# Side chains at the interface of a minibinder and a VOC domain protein

The target, a VOC domain-containing protein from Actinomycetes: MAPDVPVPGALPYLTVRRGVEAIEWYSKVFGAEVVGEPIVMDDGRVGHAELRLPTGMIYLAEEFPEMGLTAPESGSTSVSLMLSVDDPDAVLVGARDAGGTVERWISEGHGHRNATLIDPFGHRWMLVGPTDPAASA

The starting binder, 63 residues long: MKYPKLKIEIEKDSDGVDTIKYKLTIYDEDGNSIVFSGTIKTKDLERALRKIYYFVMNILSYA

Modelled complex:
Amino acid sequence: MAPDVPVPGALPYLTVRRGVEAIEWYSKVFGAEVVGEPIVMDDGRVGHAELRLPTGMIYLAEEFPEMGLTAPESGSTSVSLMLSVDDPDAVLVGARDAGGTVERWISEGHGHRNATLIDPFGHRWMLVGPTDPAASA
Amino acid sequence: MKYPKLKIEIEKDSDGVDTIKYKLTIYDEDGNSIVFSGTIKTKDLERALRKIYYFVMNILSYA
């Protein structure tokens, strides 16, 4: 399905608190890979980073309140980022154990397992995966 | 800020191979400035400059 119809899509550009920590969290929890060298300022803030997710890509930058660029309060955004994962149960537990908040635990519908979490940097994610994680391997 | 003035300085790090230093100065309409600076290790200058461009465009959208 997805490989046969490449559709240009929006690329999320997230504003986060604690940018270096956020990169590490997404790498640990979502298996994100950092693409190239992030722009990390002398003061330690992340100016720009590019992360390849298992089924997508995001950009992120740390907040710069002096320029009016601020990260969201926990879960206050109206956007949910959908992420396809092989094992949504394992990812959800890993996210919680790494400081995320479970908003909606695993439920099944239409052949998929779904959950919703809020990461420690204020963004909401919808995890979507197969009903049998071993079958997706 | 309607017409921000922007200065970008890029120089080779004196001690680094494939390393650049950058300094970005953004002036408001009153002449006050905010400075962002750092160092990038890269063999791909074009890619590094593109990342600096995205950084600049992101923060200037709020200036």
């Amino acid at each position: 399905m997805a490989p046969d119809v490449p559709v240009p899509g929006a690329l999320p550009y997230l504003t986060v608190r604690r940018g270096v920590e956020a990169i590490e969290w997404y790498s640990k929890v979502f298996g994100a890979e950092v693409v190239g060298e992030p722009i990390v300022m002398d003061d330690g803030r992340v100016g720009h980073a590019e992360l390849r997710l298992p089924t997508g890509m995001i950009y992120l930058a740390e907040e710069f309140p002096e320029m009016g660029l601020t990260a969201p309060e926990s879960g206050s955004t109206s956007v949910s980022l959908m992420l396809s994962v092989d094992d949504p149960d394992a990812v959800l537990v890993g996210a919680r154990d790494a400081g995320g908040t479970v908003e909606r635990w695993i439920s099944e519908g239409h052949g998929h397992r779904n959950a919703t979490l809020i990461d420690p940097f204020g963004h909401r994610w919808m995890l979507v995966g197969p009903t049998d994680p071993a079958a997706s391997a | 800020m309607k017409y921000p003035k922007l200065k970008i300085e890029i120089e080779k790090d004196s001690d680094g191979v494939d390393t650049i230093k950058y300094k970005l100065t953004i002036y408001d309409e009153d002449g006050n400035s905010i400075v962002f600076s750092g160092t990038i290790k890269t063999k791909d200058l074009e890619r590094a400059l593109r990342k600096i461009y995205y950084f600049v465009m992101n923060i200037l959208s709020y200036a």

The site combined target strands carrying Y13, I39 to M41, H48 and Y59 with loops carrying D42 and F64 to L69. The binder met it mainly with its third strand and its helix. All structures and binding effects here were computed, not measured.

Mutations always refer to the binder. Each candidate was compared with the baseline, the best design so far, and its mutations were kept only where stated.

## The helix face

The first candidate carried K51→R and N58→V. K51 had hydrogen-bonded to the backbone of target V35 and E37 and lain against I39 and H48, while N58 had touched target Y13. Predicted affinity fell, and no reliable complex emerged. Arginine may have fitted the lysine's niche poorly, or the β-branched valine may have strained the helix.

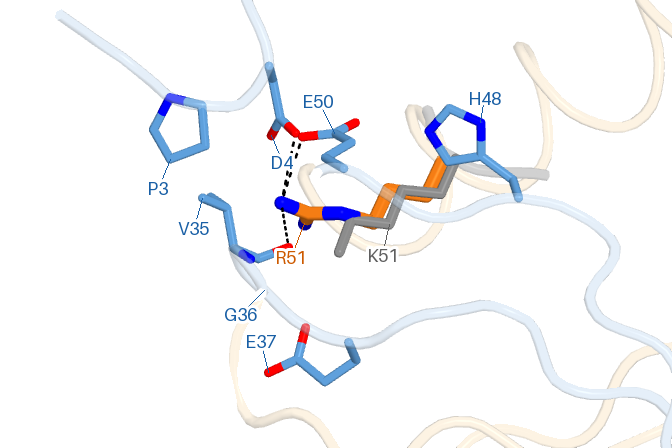
K51→R near target V35, E37 and H48, with the old side chain gray, the new one orange and target residues blue. The close-ups each come from a single predicted structure, whose polar contacts are dashed; some don't hold up in repeat predictions, and the text doesn't count them.

R47→V and A63→V changed a residue with no steady partner and one that grazed target M67. The calculation disfavored the pair and could not place the binder with confidence. Such sparse original contacts do not explain the loss.

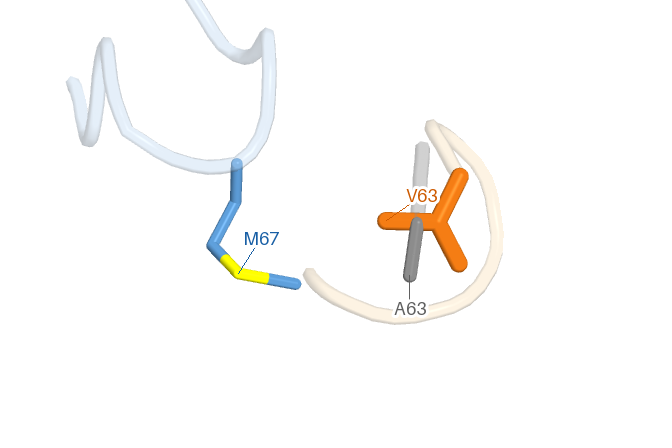
A63→V beside target M67.

Y54→S, F55→I and I59→L came together. Y54 had rested on target H48 and Y59, F55 on I39, M41, G47 and F64, and I59 lightly on F64, M67 and L69. This candidate underperformed in silico, with no dependable binding geometry. Removing both aromatic rings probably left much of the surface uncovered.

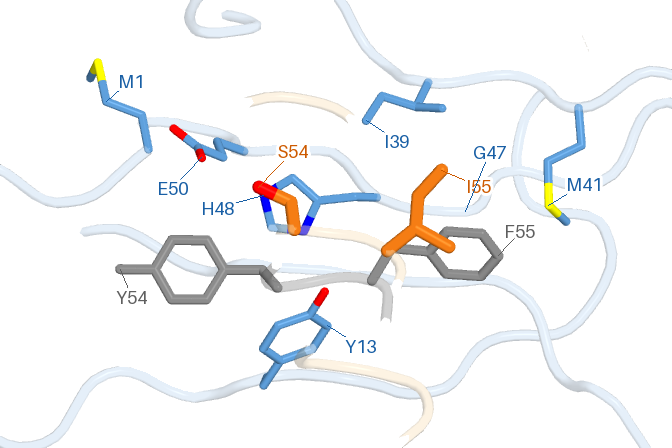
F55→I and Y54→S facing target I39, M41, G47 and H48.

## The strand edge and the hydrophobic patch

F36→E and G38→D put acids into the third strand, where F36 had contacted target M41, F64 and M67, and G38 had brushed V40 and D42. Predicted binding was essentially unchanged. E36 and D38 made backbone hydrogen bonds to target D42 and V40, respectively, while binder S37 lost its bonds to D42. The shifted pairing may have offset both the missing ring and the repulsion between E36 and target D42.

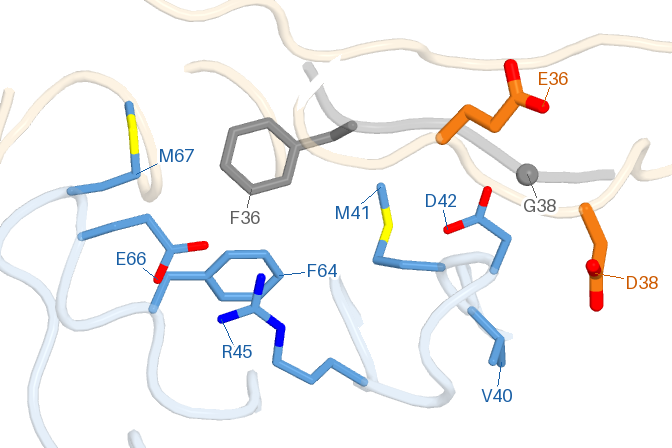
F36→E and G38→D near target V40, M41 and D42.

F55→W enlarged the ring in the target patch around M41, and Y62→H replaced a ring lying on target G68 and L69. The prediction hardly moved. W55 kept target I39, M41 and G47 but lost F64, and H62 kept the tyrosine's partners. Both positions seemed to tolerate another aromatic.

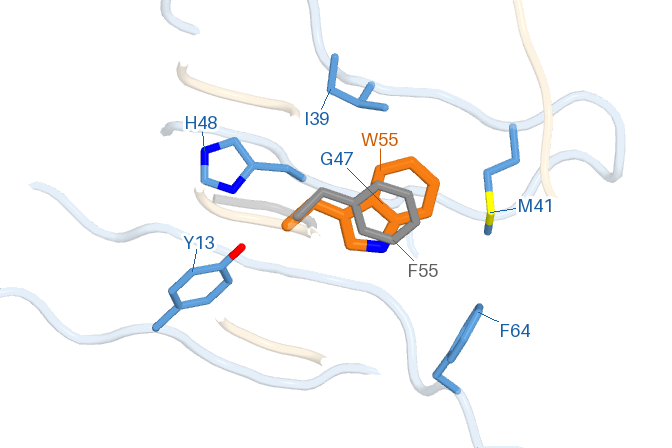
F55→W among target I39, M41, G47 and F64.

Next came I52→L, at a residue just reaching target I39, and Y62→I, over target G68 and L69. The candidate finished level in the prediction. L52 settled against target I39, I62 added M67, and binder R50 formed a salt bridge with target E50. Extra contacts evidently did not guarantee a gain.

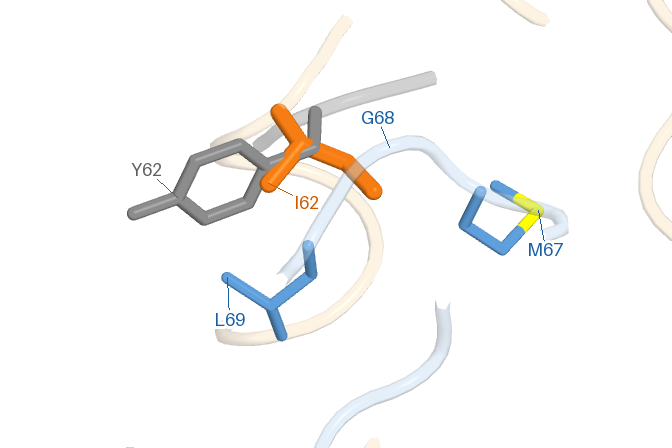
Y62→I beside target M67, G68 and L69.

I59→W and A63→L added bulk where I59 had skimmed target F64, M67 and L69, and A63 had skimmed M67. Predicted binding was weaker, and the placement uncertain. Tryptophan may have been too large for the space beside this loop, though it was not tested alone.

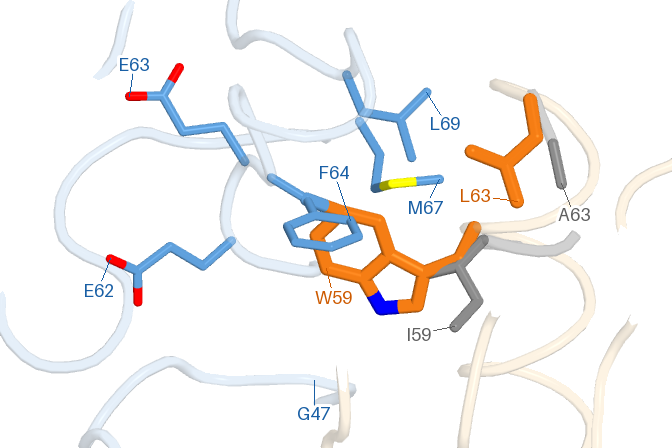
I59→W and A63→L near target F64, M67 and L69.

K51→M, F55→W and I59→E altered the lysine bonded to the target backbone, the ring on target M41 and the isoleucine near target F64. The trio came out behind in the prediction, without a trustworthy complex. Since W55 had been tolerated earlier, suspicion fell on methionine, which lacks lysine's hydrogen-bond donor, and on a glutamate facing nonpolar residues.

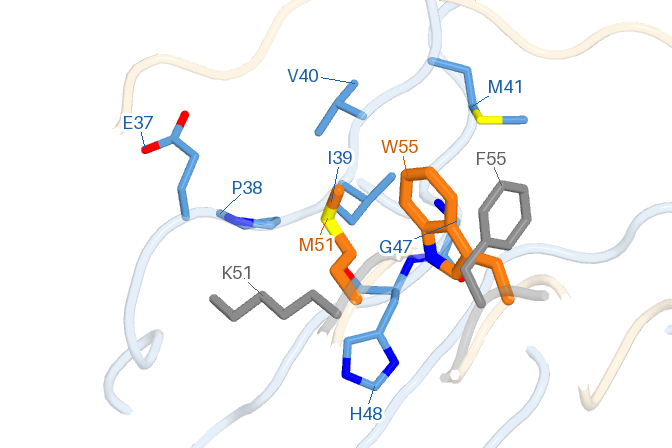
K51→M and F55→W, laid onto the earlier design's pose, near target E37, I39, M41 and H48.

## Around target I39 and the F64 loop

I40→E and R47→E replaced an isoleucine resting on target I39 and an arginine without a regular partner. Predicted affinity rose, and both mutations entered the baseline. E40 still lay against target I39, E47 grazed V35 and G36, and binder R50 paired with target E50, while binder Y62 left target G68. That salt bridge had appeared before without benefit, so the cause was unclear.

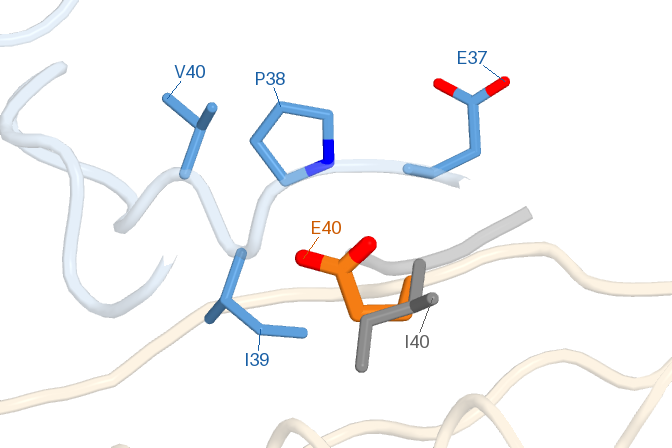
I40→E beside target E37, P38, I39 and V40.

E40→A and I52→V shortened two side chains by target I39, the first packed against it and the second only marginally in reach. The calculation showed no real preference. A40 lost steady contact and V52 remained marginal, suggesting that the glutamate had contributed little.

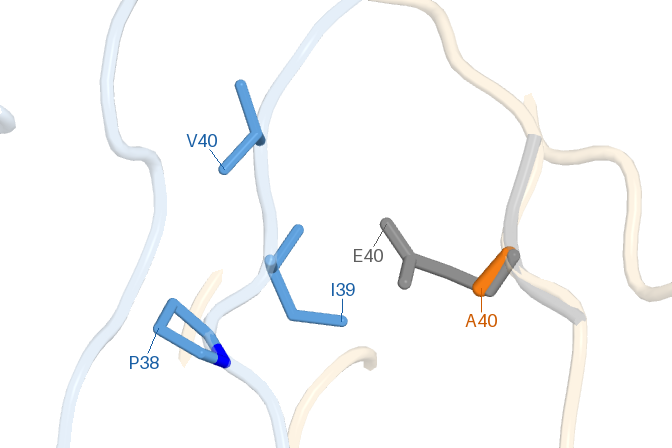
E40→A near target P38, I39 and V40.

Another candidate combined K12→I, Y22→F and Y62→K. K12 had no lasting target contact, Y22 touched target I39, and Y62 touched target L69. It outperformed in silico and became the baseline. I12 stayed clear of the target, K62 kept L69, and F22 reached M41 as well as I39. Binder T39 gained a backbone hydrogen bond with target V40, although binder F36 lost target M41. Dropping the hydroxyl at 22 plausibly suited this nonpolar spot, but no mutation was isolated.

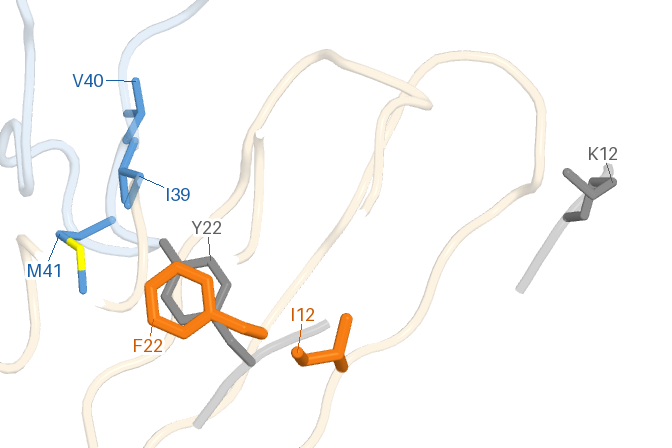
Y22→F and K12→I, with target I39, V40 and M41.

I59→S and L60→Y followed. I59 by now sat against target F64 and L69, whereas L60 only glanced off target M67. Predicted affinity fell sharply. S59 touched target M67 and L69 but not F64, Y60 leaned on M67, and binder K51 lost its bond to target V35. A small polar serine was probably a poor substitute in this hydrophobic corner, though the tyrosine may have shared the blame.

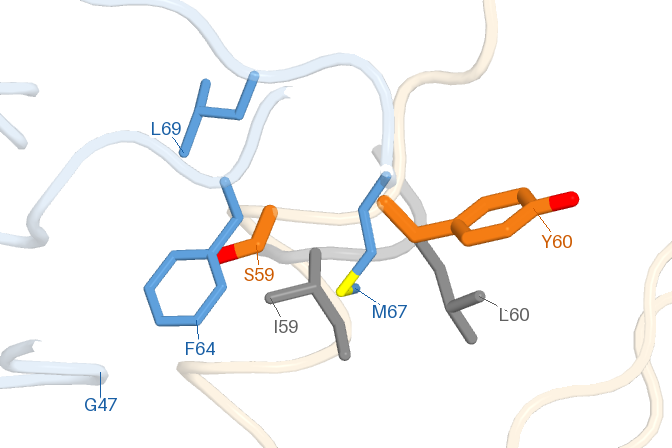
I59→S and L60→Y near target F64, M67 and L69.

E40→I restored the original residue on target I39, and I59→L reshaped the side chain on target F64 and L69. The calculation favored this candidate, making it the new baseline. I40 kept target I39, L59 covered F64 and M67, and binder F55 regained contact with target I39. Leucine suits a helix and may have fitted the loop better, while isoleucine offered a nonpolar partner at 40. In hindsight, the earlier loss involving L59 likely came from Y54→S or F55→I.

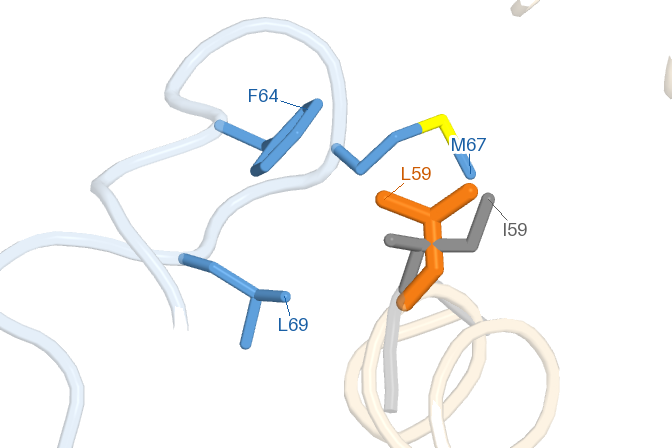
I59→L against target F64, M67 and L69.

## The paired strand and neighboring helix contacts

G38→R and K62→L changed a glycine lying loosely along target V40, M41 and D42, and a lysine now touching target G68. The pair came out far behind in the prediction, which gave no credible arrangement. Position 62 had accepted varied residues, so arginine was the likelier cause. Its long side chain may have crowded the strand pairing where the shorter aspartate had fitted.

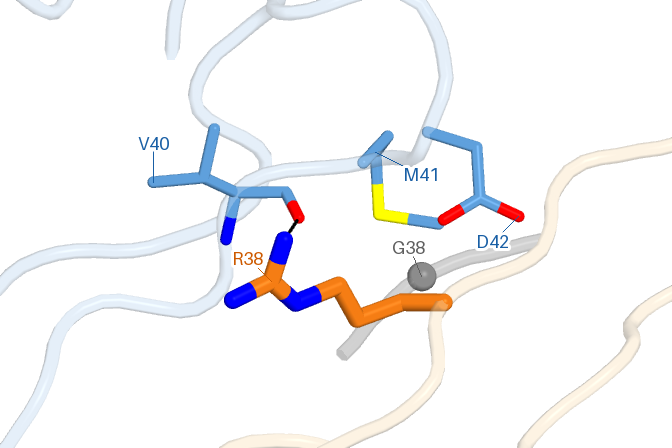
G38→R alongside target V40, M41 and D42.

S37→K and T39→K targeted residues whose backbones hydrogen-bonded to target D42 and V40, respectively. Predicted affinity held steady. Both lysines preserved those bonds, and K37 lay against target D42 as serine had. Backbone pairing presumably depended little on these side chains.

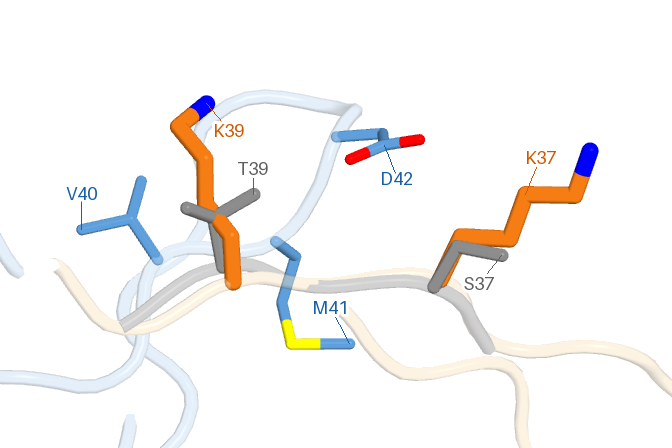
T39→K and S37→K along target V40, M41 and D42.

I34→M, at a residue touching target E66, was paired with T39→K, opposite target V40. The result was a near tie in silico. M34 extended to target M67 and K39 kept the backbone bond, but binder F55 lost target I39. The gain and loss may have canceled.

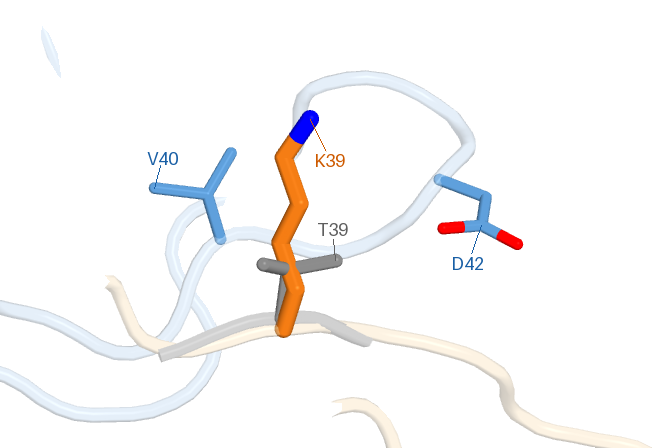
T39→K near target V40 and D42.

T39→K also appeared with K41→G and Y54→F. T39 had paired with target V40, K41 had rested on E37, and Y54 on H48 and Y59. Predicted binding stayed about the same. K39 retained the pairing, G41 nearly lost target E37, and F54 kept both partners. The ring at 54 apparently mattered more than its hydroxyl.

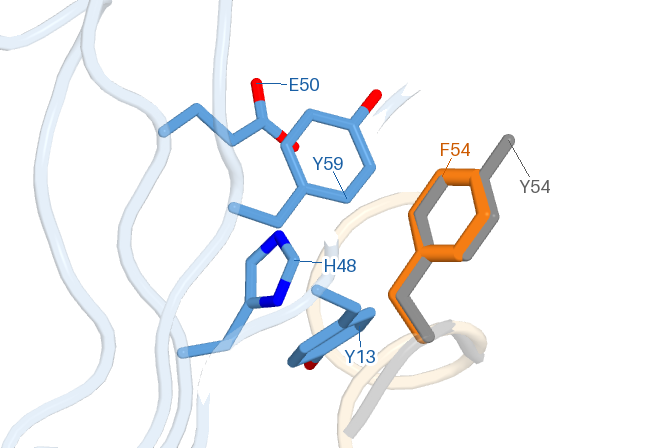
Y54→F against target H48 and Y59.

T39→I, F55→N and N58→R altered the partner of target V40, the ring spanning target I39, M41, G47 and F64, and the asparagine on target Y13. This candidate was disfavored by the calculation. Binder I39 kept its backbone bond, and R58 touched target Y13 and A61 and hydrogen-bonded to T15. N55 bonded to the backbone of target G47 but abandoned the ring's other partners. The new polar contacts probably could not repay that lost packing.

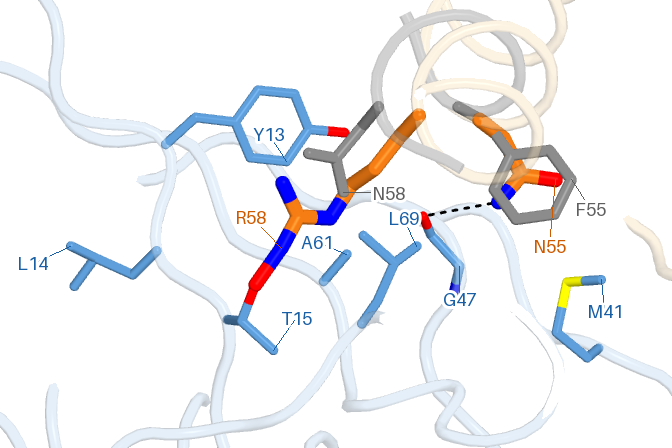
F55→N and N58→R near target Y13, T15, M41, G47 and A61.

## What the site asks of a binder

The best design carried K12→I, Y22→F, R47→E, I59→L and Y62→K. Its interface was confidently modelled, and its predicted binding was far stronger than the starting binder's.

Its sequence: MKYPKLKIEIEIDSDGVDTIKFKLTIYDEDGNSIVFSGTIKTKDLEEALRKIYYFVMNLLSKA

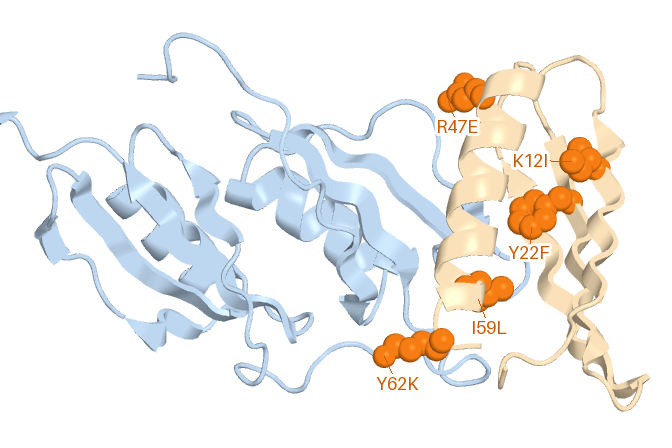
The final complex, target pale blue and binder pale orange, with side chains that differ from the start as orange spheres.

Since mutations came in groups, these preferences are inferences. The predictions favored an aromatic at binder position 55 over the target's I39 and M41 patch, another at 54 against H48 and Y59, and phenylalanine at 22. They favored a medium aliphatic residue at 59, best leucine, against target F64 and M67, and lysine at 51 to bond with the backbone of target V35 and E37.

The third strand paired with target V40 and D42 through its backbone, leaving latitude at binder positions 37 and 39; positions 40 and 62 were also permissive. The predictions argued against smaller nonaromatic residues at 54 and 55, replacing K51, polar or very bulky residues at 59, enlarging A63, and arginine at 38.